Mutating a minibinder against the ribonuclease P protein

The target is the protein component of ribonuclease P from Gammaproteobacteria.

Target sequence: MCQSSFSKRKRLITPSQYSRVFGEPVKFYQPGFMVLCRKNTENTPRLGLAISKKKLRLAVDRNRIKRLARESFRTQLHGNSVDIVLLARNPIINMDNTQILKQLNWLWRKINQQEW

Starting binder sequence: QNPFDYFTVDEDNVAELEGEDEDLDEDAAALVFLQLRSRDGERYLGLIDKRRRTLRAIDERDRVYTLTLRPEGGRFIVRNVLRQLYEHLRRQ

Predicted complex (target, then binder):
């Protein structure tokens, strides 16, 4: 219950939440990821994930990427009022956890440096 | 195949929302993310809402285009969405 509520508060859930980010995004890129970011009024960062089943056909691979993204997001982003859509990109299929985490942490650092 | 198609999908990427599904809004499952390349090489990001039949697209200069998609045969077809985006851009 409590853990579920915390996770939901930190997630983008509805179509309008995702579409809102596309209205005025700030973008950051890495070889395996792209983020679209937009200031929110929720006093917490929120994360939505977009991962292609066509590129990552095995559920274990998709779950690995989702886990790494959510864990690094939770530990690196605090206090910022920003909505984030994270898109996985083609090269990610050939990356190990260390490469993925390095790219994710770089993205989170850029987001923390941005004034929201 | 069609020599008049202006866009190609840069990845064949209908990226549907994937997550811990306990709390996802049923309408969020209707979202489709696209990465596109125009004939001139310009890249676009697209978000299709299949239920509301809208497209929001972002070009490399961060210009945002919002379209209401007209029905074409009653089924969602990415090529028809891309044609409508092309028509919209020509009017700009």
């Amino acid at each position: 219950m409590c853990q579920s509520s915390f996770s939901k508060r930190k997630r983008l859930i509805t179509p309008s939440q995702y579409s809102r980010v596309f209205g005025e995004p700030v973008k950051f890129y890495q070889p395996g990821f792209m983020v679209l970011c937009r200031k929110n009024t929720e006093n917490t960062p929120r994360l939505g994930l977009a991962i292609s089943k066509k590129k990552l056909r095995l559920a274990v691979d998709r779950n690995r990427i989702k886990r790494l993204a959510r864990e690094s997001f939770r530990t690196q982003l605090h206090g910022n009022s920003v909505d984030i859509v994270l898109l996985a990109r083609n090269p990610i299929i050939n990356m190990d956890n260390t490469q993925i985490l390095k790219q994710l942490n770089w993205l989170w650092r850029k987001i923390n440096q941005q004034e929201w | 195949q069609n020599p008049f198609d202006y866009f190609t999908v840069d990845e064949d990427n209908v990226a549907e929302l994937e997550g811990e599904d306990e709390d996802l809004d049923e309408d969020a499952a209707a979202l489709v993310f696209l990465q596109l390349r125009s004939r001139d090489g310009e890249r676009y990001l697209g978000l299709i809402d299949k239920r509301r039949r809208t497209l929001r697209a972002i070009d490399e200069r961060d210009r945002v285009y919002t379209l209401t998609l007209r029905p074409e045969g009653g089924r969602f077809i990415v090529r028809n969405v891309l044609r409508q985006l092309y028509e919209h851009l020509r009017r700009q």

All structures and effects on binding here are computed, reflecting a prediction model's judgment of the interface rather than any measurement.

1. In the starting binder, our first parent, R56 hydrogen-bonds to target S19 and lies against F22 and G23. Binder D62 forms a salt bridge with target K27, while binder R43 has no stable partner. Will R43E+R56T+D62N let the binder engage the target more strongly? No, about as strongly, by prediction, so the parent stays. T56 only grazes target F22 and E43 grazes Y29, but N62 hydrogen-bonds to target K27 and the P25 backbone. These bonds may offset the losses.

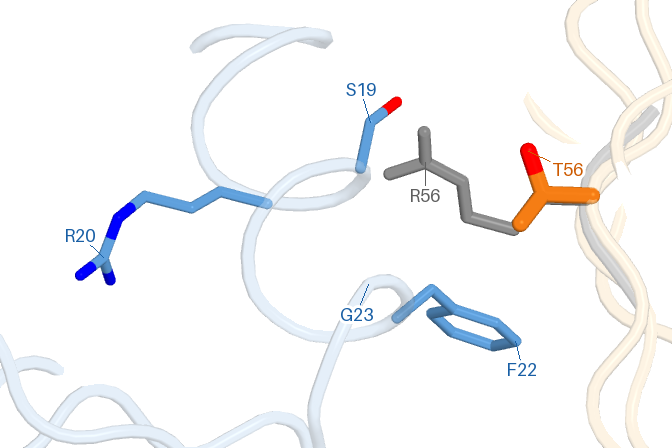
R56T, with the old side chain in gray, the new one in orange, and target S19, R20, F22 and G23 in blue. Each close-up shows one of several predicted models, with close polar atoms joined by dashes; a bond that most other predictions lack is treated as absent in the text.

2. Binder F33, on strand 2, sits among target Y18, F22, A50, V85 and L87, whereas binder loop residue G19 makes no lasting contact. With R56 again changed beside target S19, does G19D+F33P+R56T make a better or a worse binder? A far worse one is predicted, and the variant cannot be placed reliably on the target. Proline removes the aromatic ring and a backbone hydrogen-bond donor, making it a likely cause, though it is not tested alone.

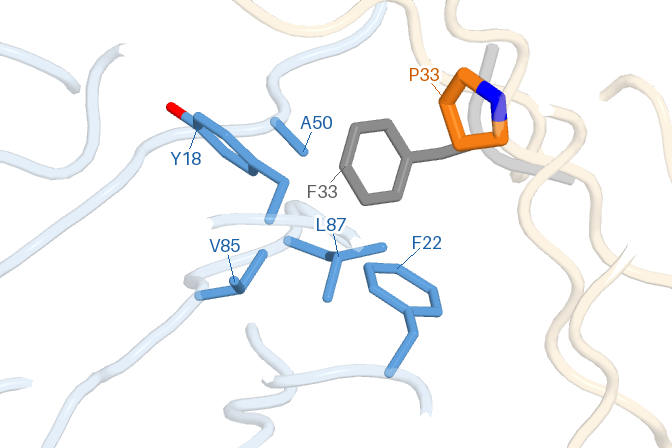
F33P, with target Y18, F22, A50, V85 and L87.

3. Binder D23, in helix 1, forms a salt bridge with target K8. After D23Y, does the binder hold on more or less avidly? Apparently neither; modelled binding looks about the same, and the mutation is dropped. The tyrosine merely brushes target I13, suggesting that the lost salt bridge contributes little.

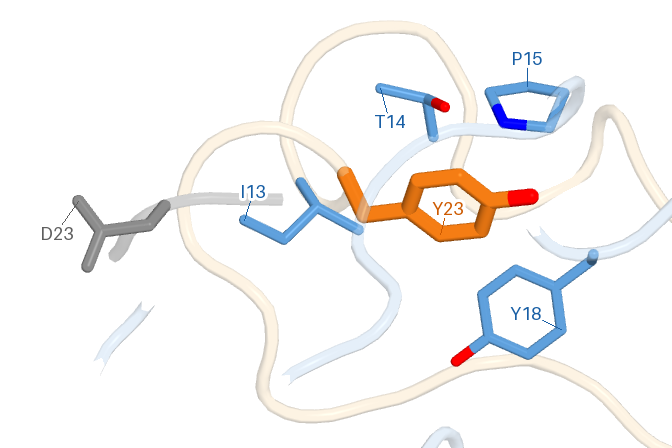
D23Y, with the old binder overlaid on the new pose beside target I13, T14, P15 and Y18.

4. Binder L45, on strand 3, rests against target M34 and L36; binder V78, in helix 2, has no regular contact. Would L45V+V78T outcompete the parent? Yes, it is predicted to, and it becomes the new parent. V45 keeps both partners and adds target F22, while the backbones of binder D12 and D59 bond to target S52 and K27, respectively. T78 remains unengaged. Compact, strand-favoring valine may seat the sheet better, but the two effects are not separated.

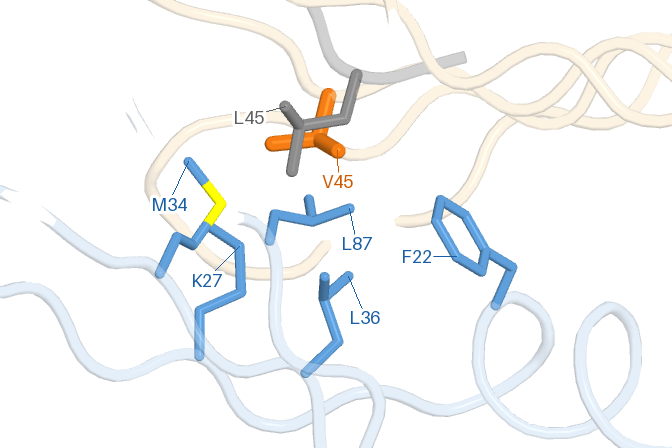
L45V, with target F22, K27, M34, L36 and L87.

5. Binder R43 now lies near target R89, another positive charge, and binder D62 holds target K27 by both side chain and backbone. Will R43D+D62W strengthen the engagement? No, predicted binding is far weaker. D43 finds no partner, and W62 lies along target P25, V26 and K27 without the polar bonds. Losing those bonds may cost more than relieving the repulsion gains.

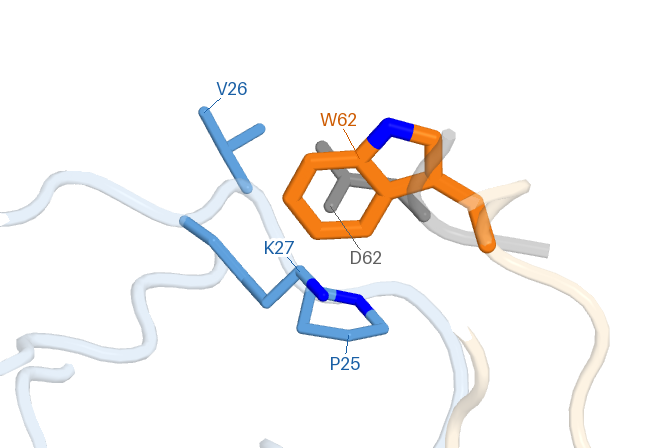
D62W, with target P25, V26 and K27.

6. Binder L47, on strand 3, contacts S19 and F22 on a target helix. Does L47K give a better or a worse binder? A much worse one, the model predicts. The lysine keeps both neighbors and even hydrogen-bonds to S19, but binder R56 loses its bond to that serine's backbone. The probable penalty is stripping water from a charge beside target F22, which a new hydrogen bond need not repay.

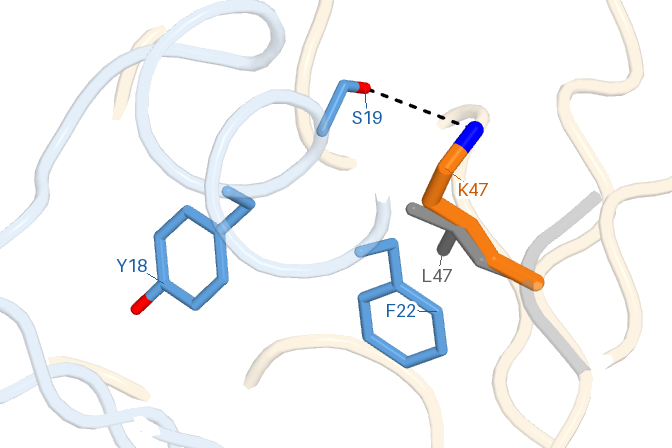
L47K, with target Y18, S19 and F22.

7. Binder V45 meets target F22, M34 and L36; binder I58, on strand 4, meets F22, P25 and K27; and binder D62 pairs with that lysine. After V45I+I58L+D62A, is binding more or less avid? Far less avid, by prediction. I45 retains its neighbors, but neither L58 nor A62 holds target K27. Releasing the lysine is a plausible cause, although no single mutation can be blamed.

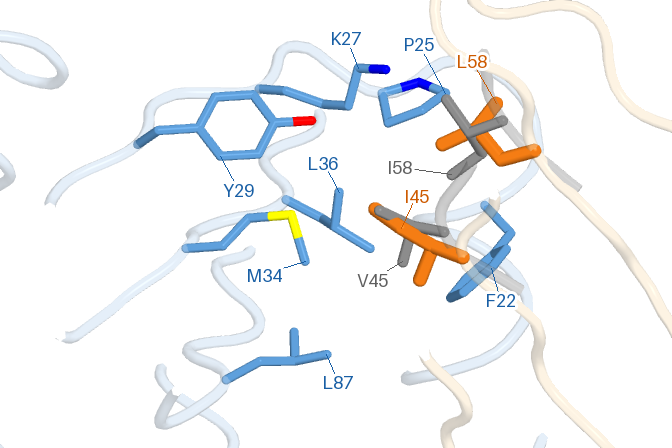
V45I+I58L, with target F22, P25, K27, M34 and L36.

8. Binder F33 nestles among target Y18, F22, A50 and L87, and its strand neighbor Q35 touches target M34. Would F33A+Q35E outcompete the parent? No, it would be expected to lose. E35 gains a salt bridge to target R89, but A33 hardly reaches F22 and L87, and binder V45 also parts from F22. The new charge pair seems unable to replace the hydrophobic packing.

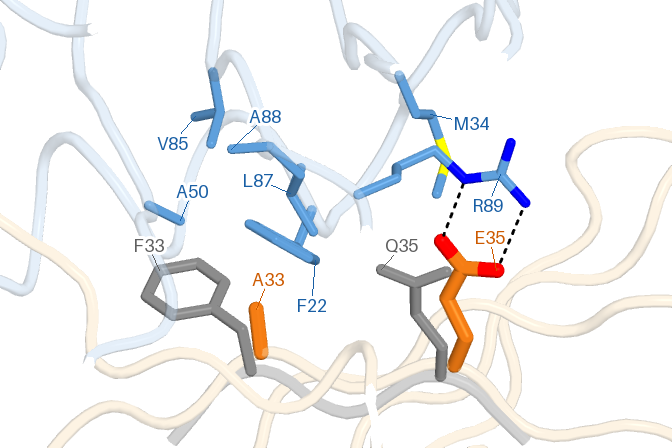
F33A+Q35E, with target F22, M34, A50, L87 and R89.

9. Now consider that same ring alone, in its hydrophobic surroundings. Will F33A let the binder engage more strongly? No, less strongly, according to the model. Alanine only skims target A50 and L87, and binder V45 again loses target F22. This isolates a cost at position 33, probably from leaving the patch underfilled, that could account for the previous result.

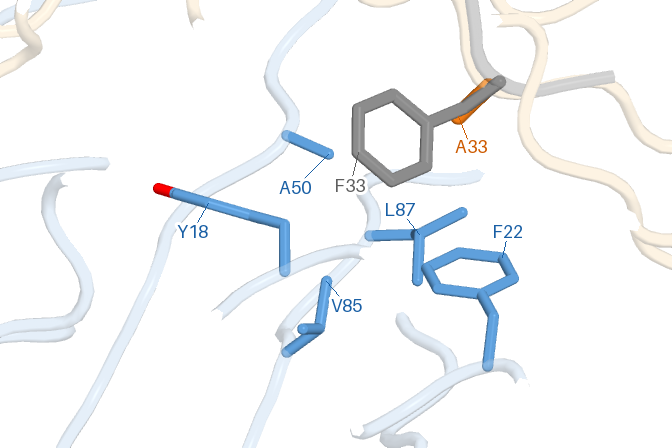
F33A, with target Y18, F22, A50, V85 and L87.

10. Binder F33 spans the patch from target Y18 to L87. What would you expect of F33L, a better or a worse binder? The prediction is a far worse one. Leucine keeps target F22 and A50 but misses Y18 and L87, suggesting that the broad, flat ring matters beyond being hydrophobic. The contacts do not explain why the drop exceeds alanine's.

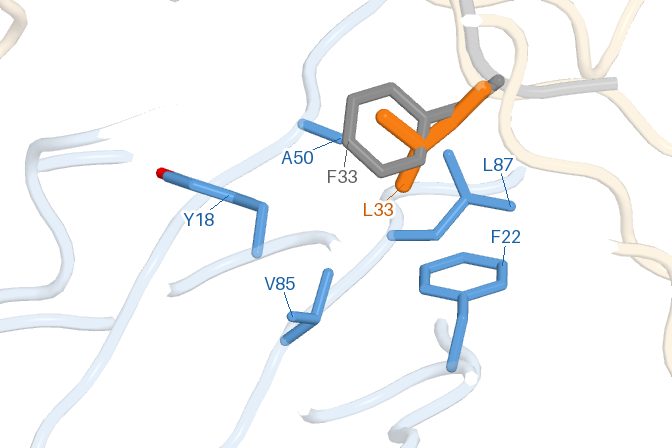
F33L, with target Y18, F22, A50, V85 and L87.

11. Binder D27 and L31 both lean on target P15, and L31 shares target Y18 with binder F33. After D27E+L31I+F33Q, does the binder bind more or less avidly? Much less avidly, in the model. E27 scarcely meets P15, I31 loses Y18, and Q33 retains only target L87. A polar amide probably suits this patch poorly, though the other mutations may add to the damage.

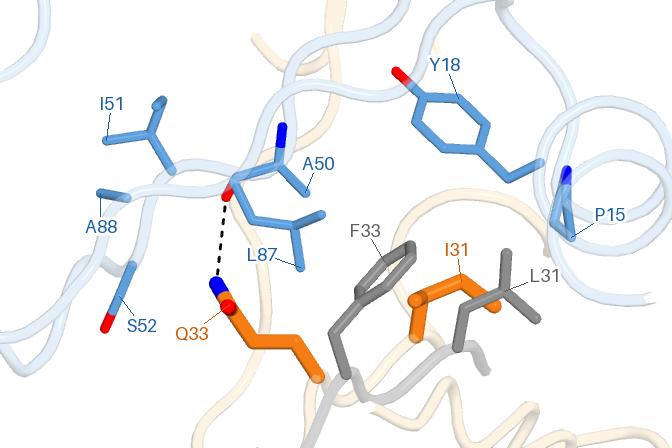
L31I+F33Q, with target P15, Y18, A50 and L87.

12. Binder A15, on strand 1, lies against target A50 and I51, binder L24 brushes target I13, and binder D62 grips target K27. Would A15W+L24V+D62W outcompete the parent? No, it is predicted to lose badly. W15 reaches target M34, A50 and L87 and bonds to the A88 backbone, while V24 changes little. W62 again gives up the polar bonds to K27, a possible cause shared with variant 5.

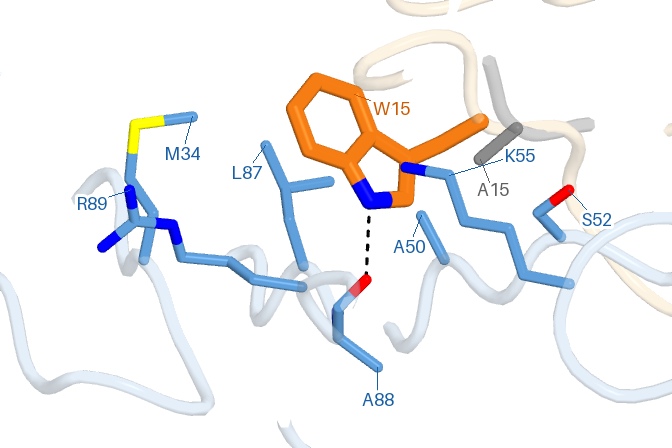
A15W, with target M34, A50, L87 and A88.

13. Binder I58 touches target F22, P25 and K27. Will I58M make the engagement stronger? No, it is computed to be weaker. Methionine keeps F22 and P25 but loses K27, and binder F33 and L47 lose target A50 and S19, respectively. New backbone bonds to target L49 and I51 apparently fail to compensate. As in variant 7, losing K27 from this position may matter.

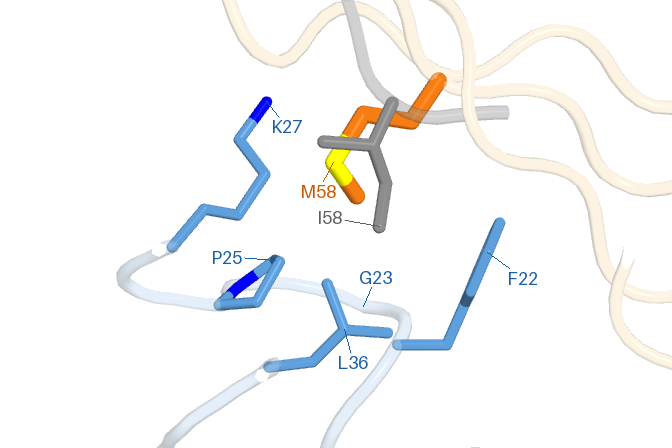
I58M, with target F22, G23, P25, K27 and L36.

14. Binder L24, in helix 1, has only a glancing contact with target I13. Does L24Y make the binder better or worse? Neither; predicted binding stays comparable, and variant 4 remains the parent. Y24 hydrogen-bonds to target K53 through its own backbone, so the aromatic ring itself seems to add little.

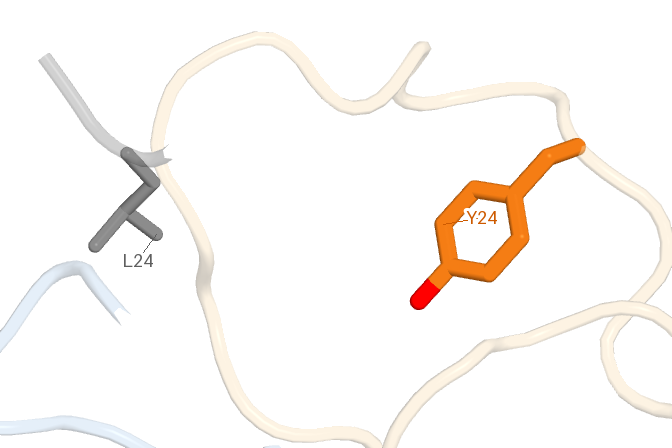
L24Y, with the old binder overlaid on the new pose and no target residue near enough to draw.

15. Binder E22, in the same helix, just reaches target R11. After E22Y, is the target bound more or less avidly? More avidly, the prediction says, and this variant becomes the parent. Y22 has no persistent target contact, but binder E26 gains hydrogen bonds to the backbone of target K53 and K54. The benefit may be indirect, through repositioning of the helix; the tyrosine's own contacts do not explain it.

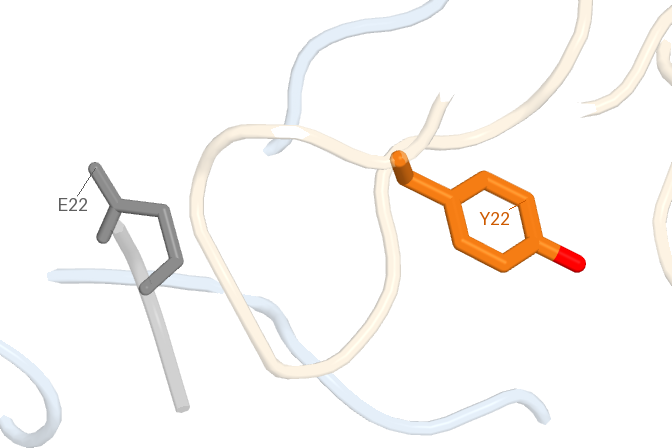
E22Y, with the old binder overlaid on the new pose and no target residue within drawing range.

16. In this parent, binder N13 on strand 1 contacts target A50 and I51 and bonds to the backbone of A50 and A88. Binder R56 holds the target S19 backbone and touches F22. Would N13F+R56T outcompete the parent? No, it is expected to lose. F13 spreads over target A50 to S52 and L87 to R89, and T56 keeps F22, but both positions forfeit their hydrogen bonds, as does binder E26. Those losses may outweigh the added packing, with each mutation's share unresolved.

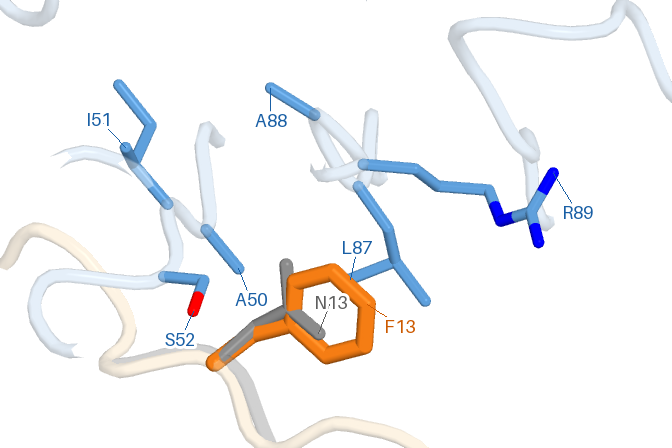
N13F, with target A50, I51, S52, L87, A88 and R89.

17. Binder D12 forms a salt bridge with target K54, and binder V14 pairs backbones with target I51. Binder E18 bridges to target K8 and pairs backbones with I13. Will D12E+V14E+E18L engage the target more strongly? No, less strongly, by prediction. E12 keeps its salt bridge, but E14 and L18 make only faint contacts, and binder E26 releases target K53 and K54. Disrupted backbone pairing and the lost K8 bridge are likely contributors.

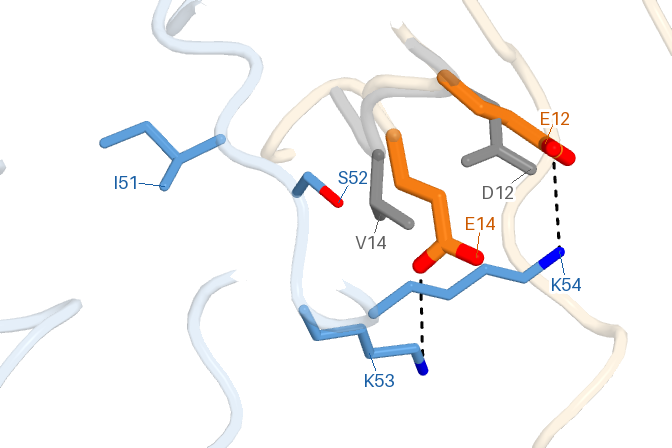
D12E+V14E, with target I51, S52, K53 and K54.

18. Binder E11 forms a salt bridge with target K55, lies against R89 and N90, and bonds to the N90 backbone. Binder E60, in a loop, grazes target K27. Does E11D+E60I yield a better or a worse binder? Neither; it is modelled as comparable, so the parent stays. The shorter D11 loses K55 but keeps its other partners, and I60 finds none. That salt bridge appears dispensable here.

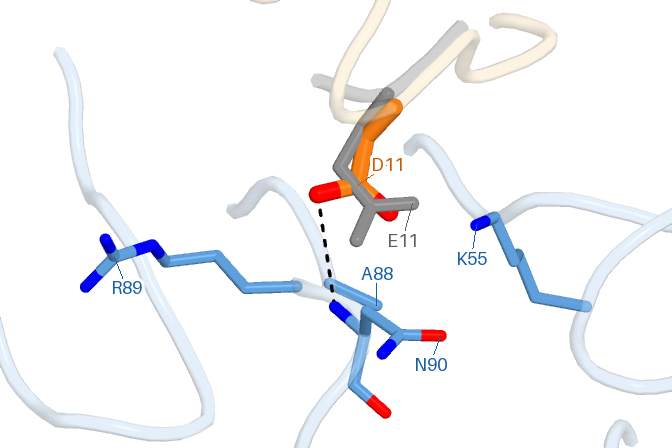
E11D, with target K55, A88, R89 and N90.

19. Binder N13 bonds to the target backbone at A50 and A88, binder A28 in helix 1 now lacks a stable partner, and binder I58 touches target F22, P25, K27 and L36. After N13F+A28L+I58S, is binding more or less avid? More avid, the model predicts, and all three are kept. The pose shifts: F13 covers target A50 to S52 and L87 to R89, L28 meets target I13, T14, P15 and Y18, and S58 hydrogen-bonds to target K27. Binder E11 gains a salt bridge to target R89, while binder E16 loses one to R70. Broader packing with K27 still held may explain the gain, but N13F also appears in a losing variant, so credit belongs to the combination.

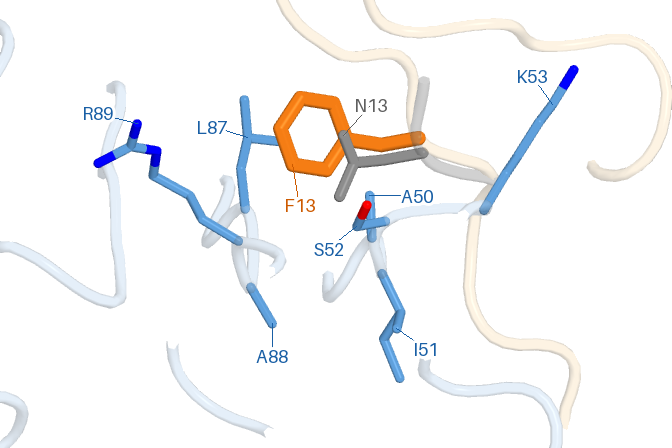
N13F, with target A50, I51, S52, K53, L87, A88 and R89.

Variant 19 is the best design overall. It carries N13F+E22Y+A28L+L45V+I58S+V78T and is predicted to bind far better than the starting binder, with a confidently modelled interface.

Final sequence: QNPFDYFTVDEDFVAELEGEDYDLDEDLAALVFLQLRSRDGERYVGLIDKRRRTLRASDERDRVYTLTLRPEGGRFITRNVLRQLYEHLRRQ

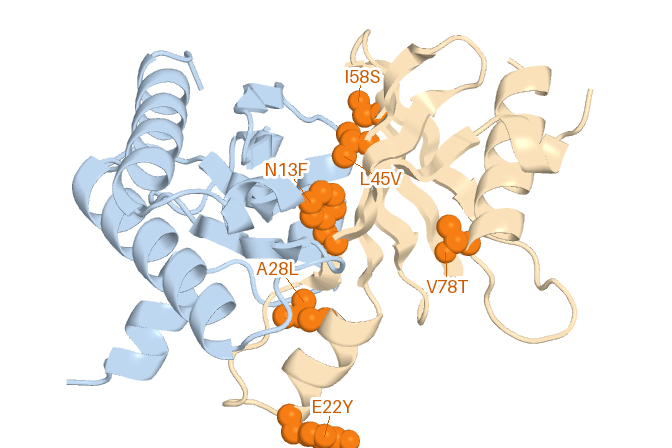
The whole final complex, with the target in pale blue, the binder in pale orange, and side chains that differ from the start as orange spheres.

What, then, does this target want from a binder? The predictions favor a well-fitted hydrophobic center. The clearest cases are binder F33, against target Y18, F22, A50, V85 and L87, and binder L47, against target Y18, S19 and F22. Binder V45, F13 and L28 extend the nonpolar surface, although each is supported only in combination with other mutations.

Around that center, the predictions favor polar partners for a positively charged rim. Binder S58, D62 and the D59 backbone hold target K27, while the acidic binder residues E11, D12, E18 and D21 meet target lysines and arginines. Binder positions 12, 14 and 16 also pair backbone to backbone with target K53, I51 and L49.

The predictions argue against replacing binder F33, putting lysine at binder position 47, or using methionine at 58. They also disfavor combinations that disturb the backbone pairing or leave binder position 62 without a polar bond to target K27. An added salt bridge or a bulky ring elsewhere should not be expected to make up for those losses.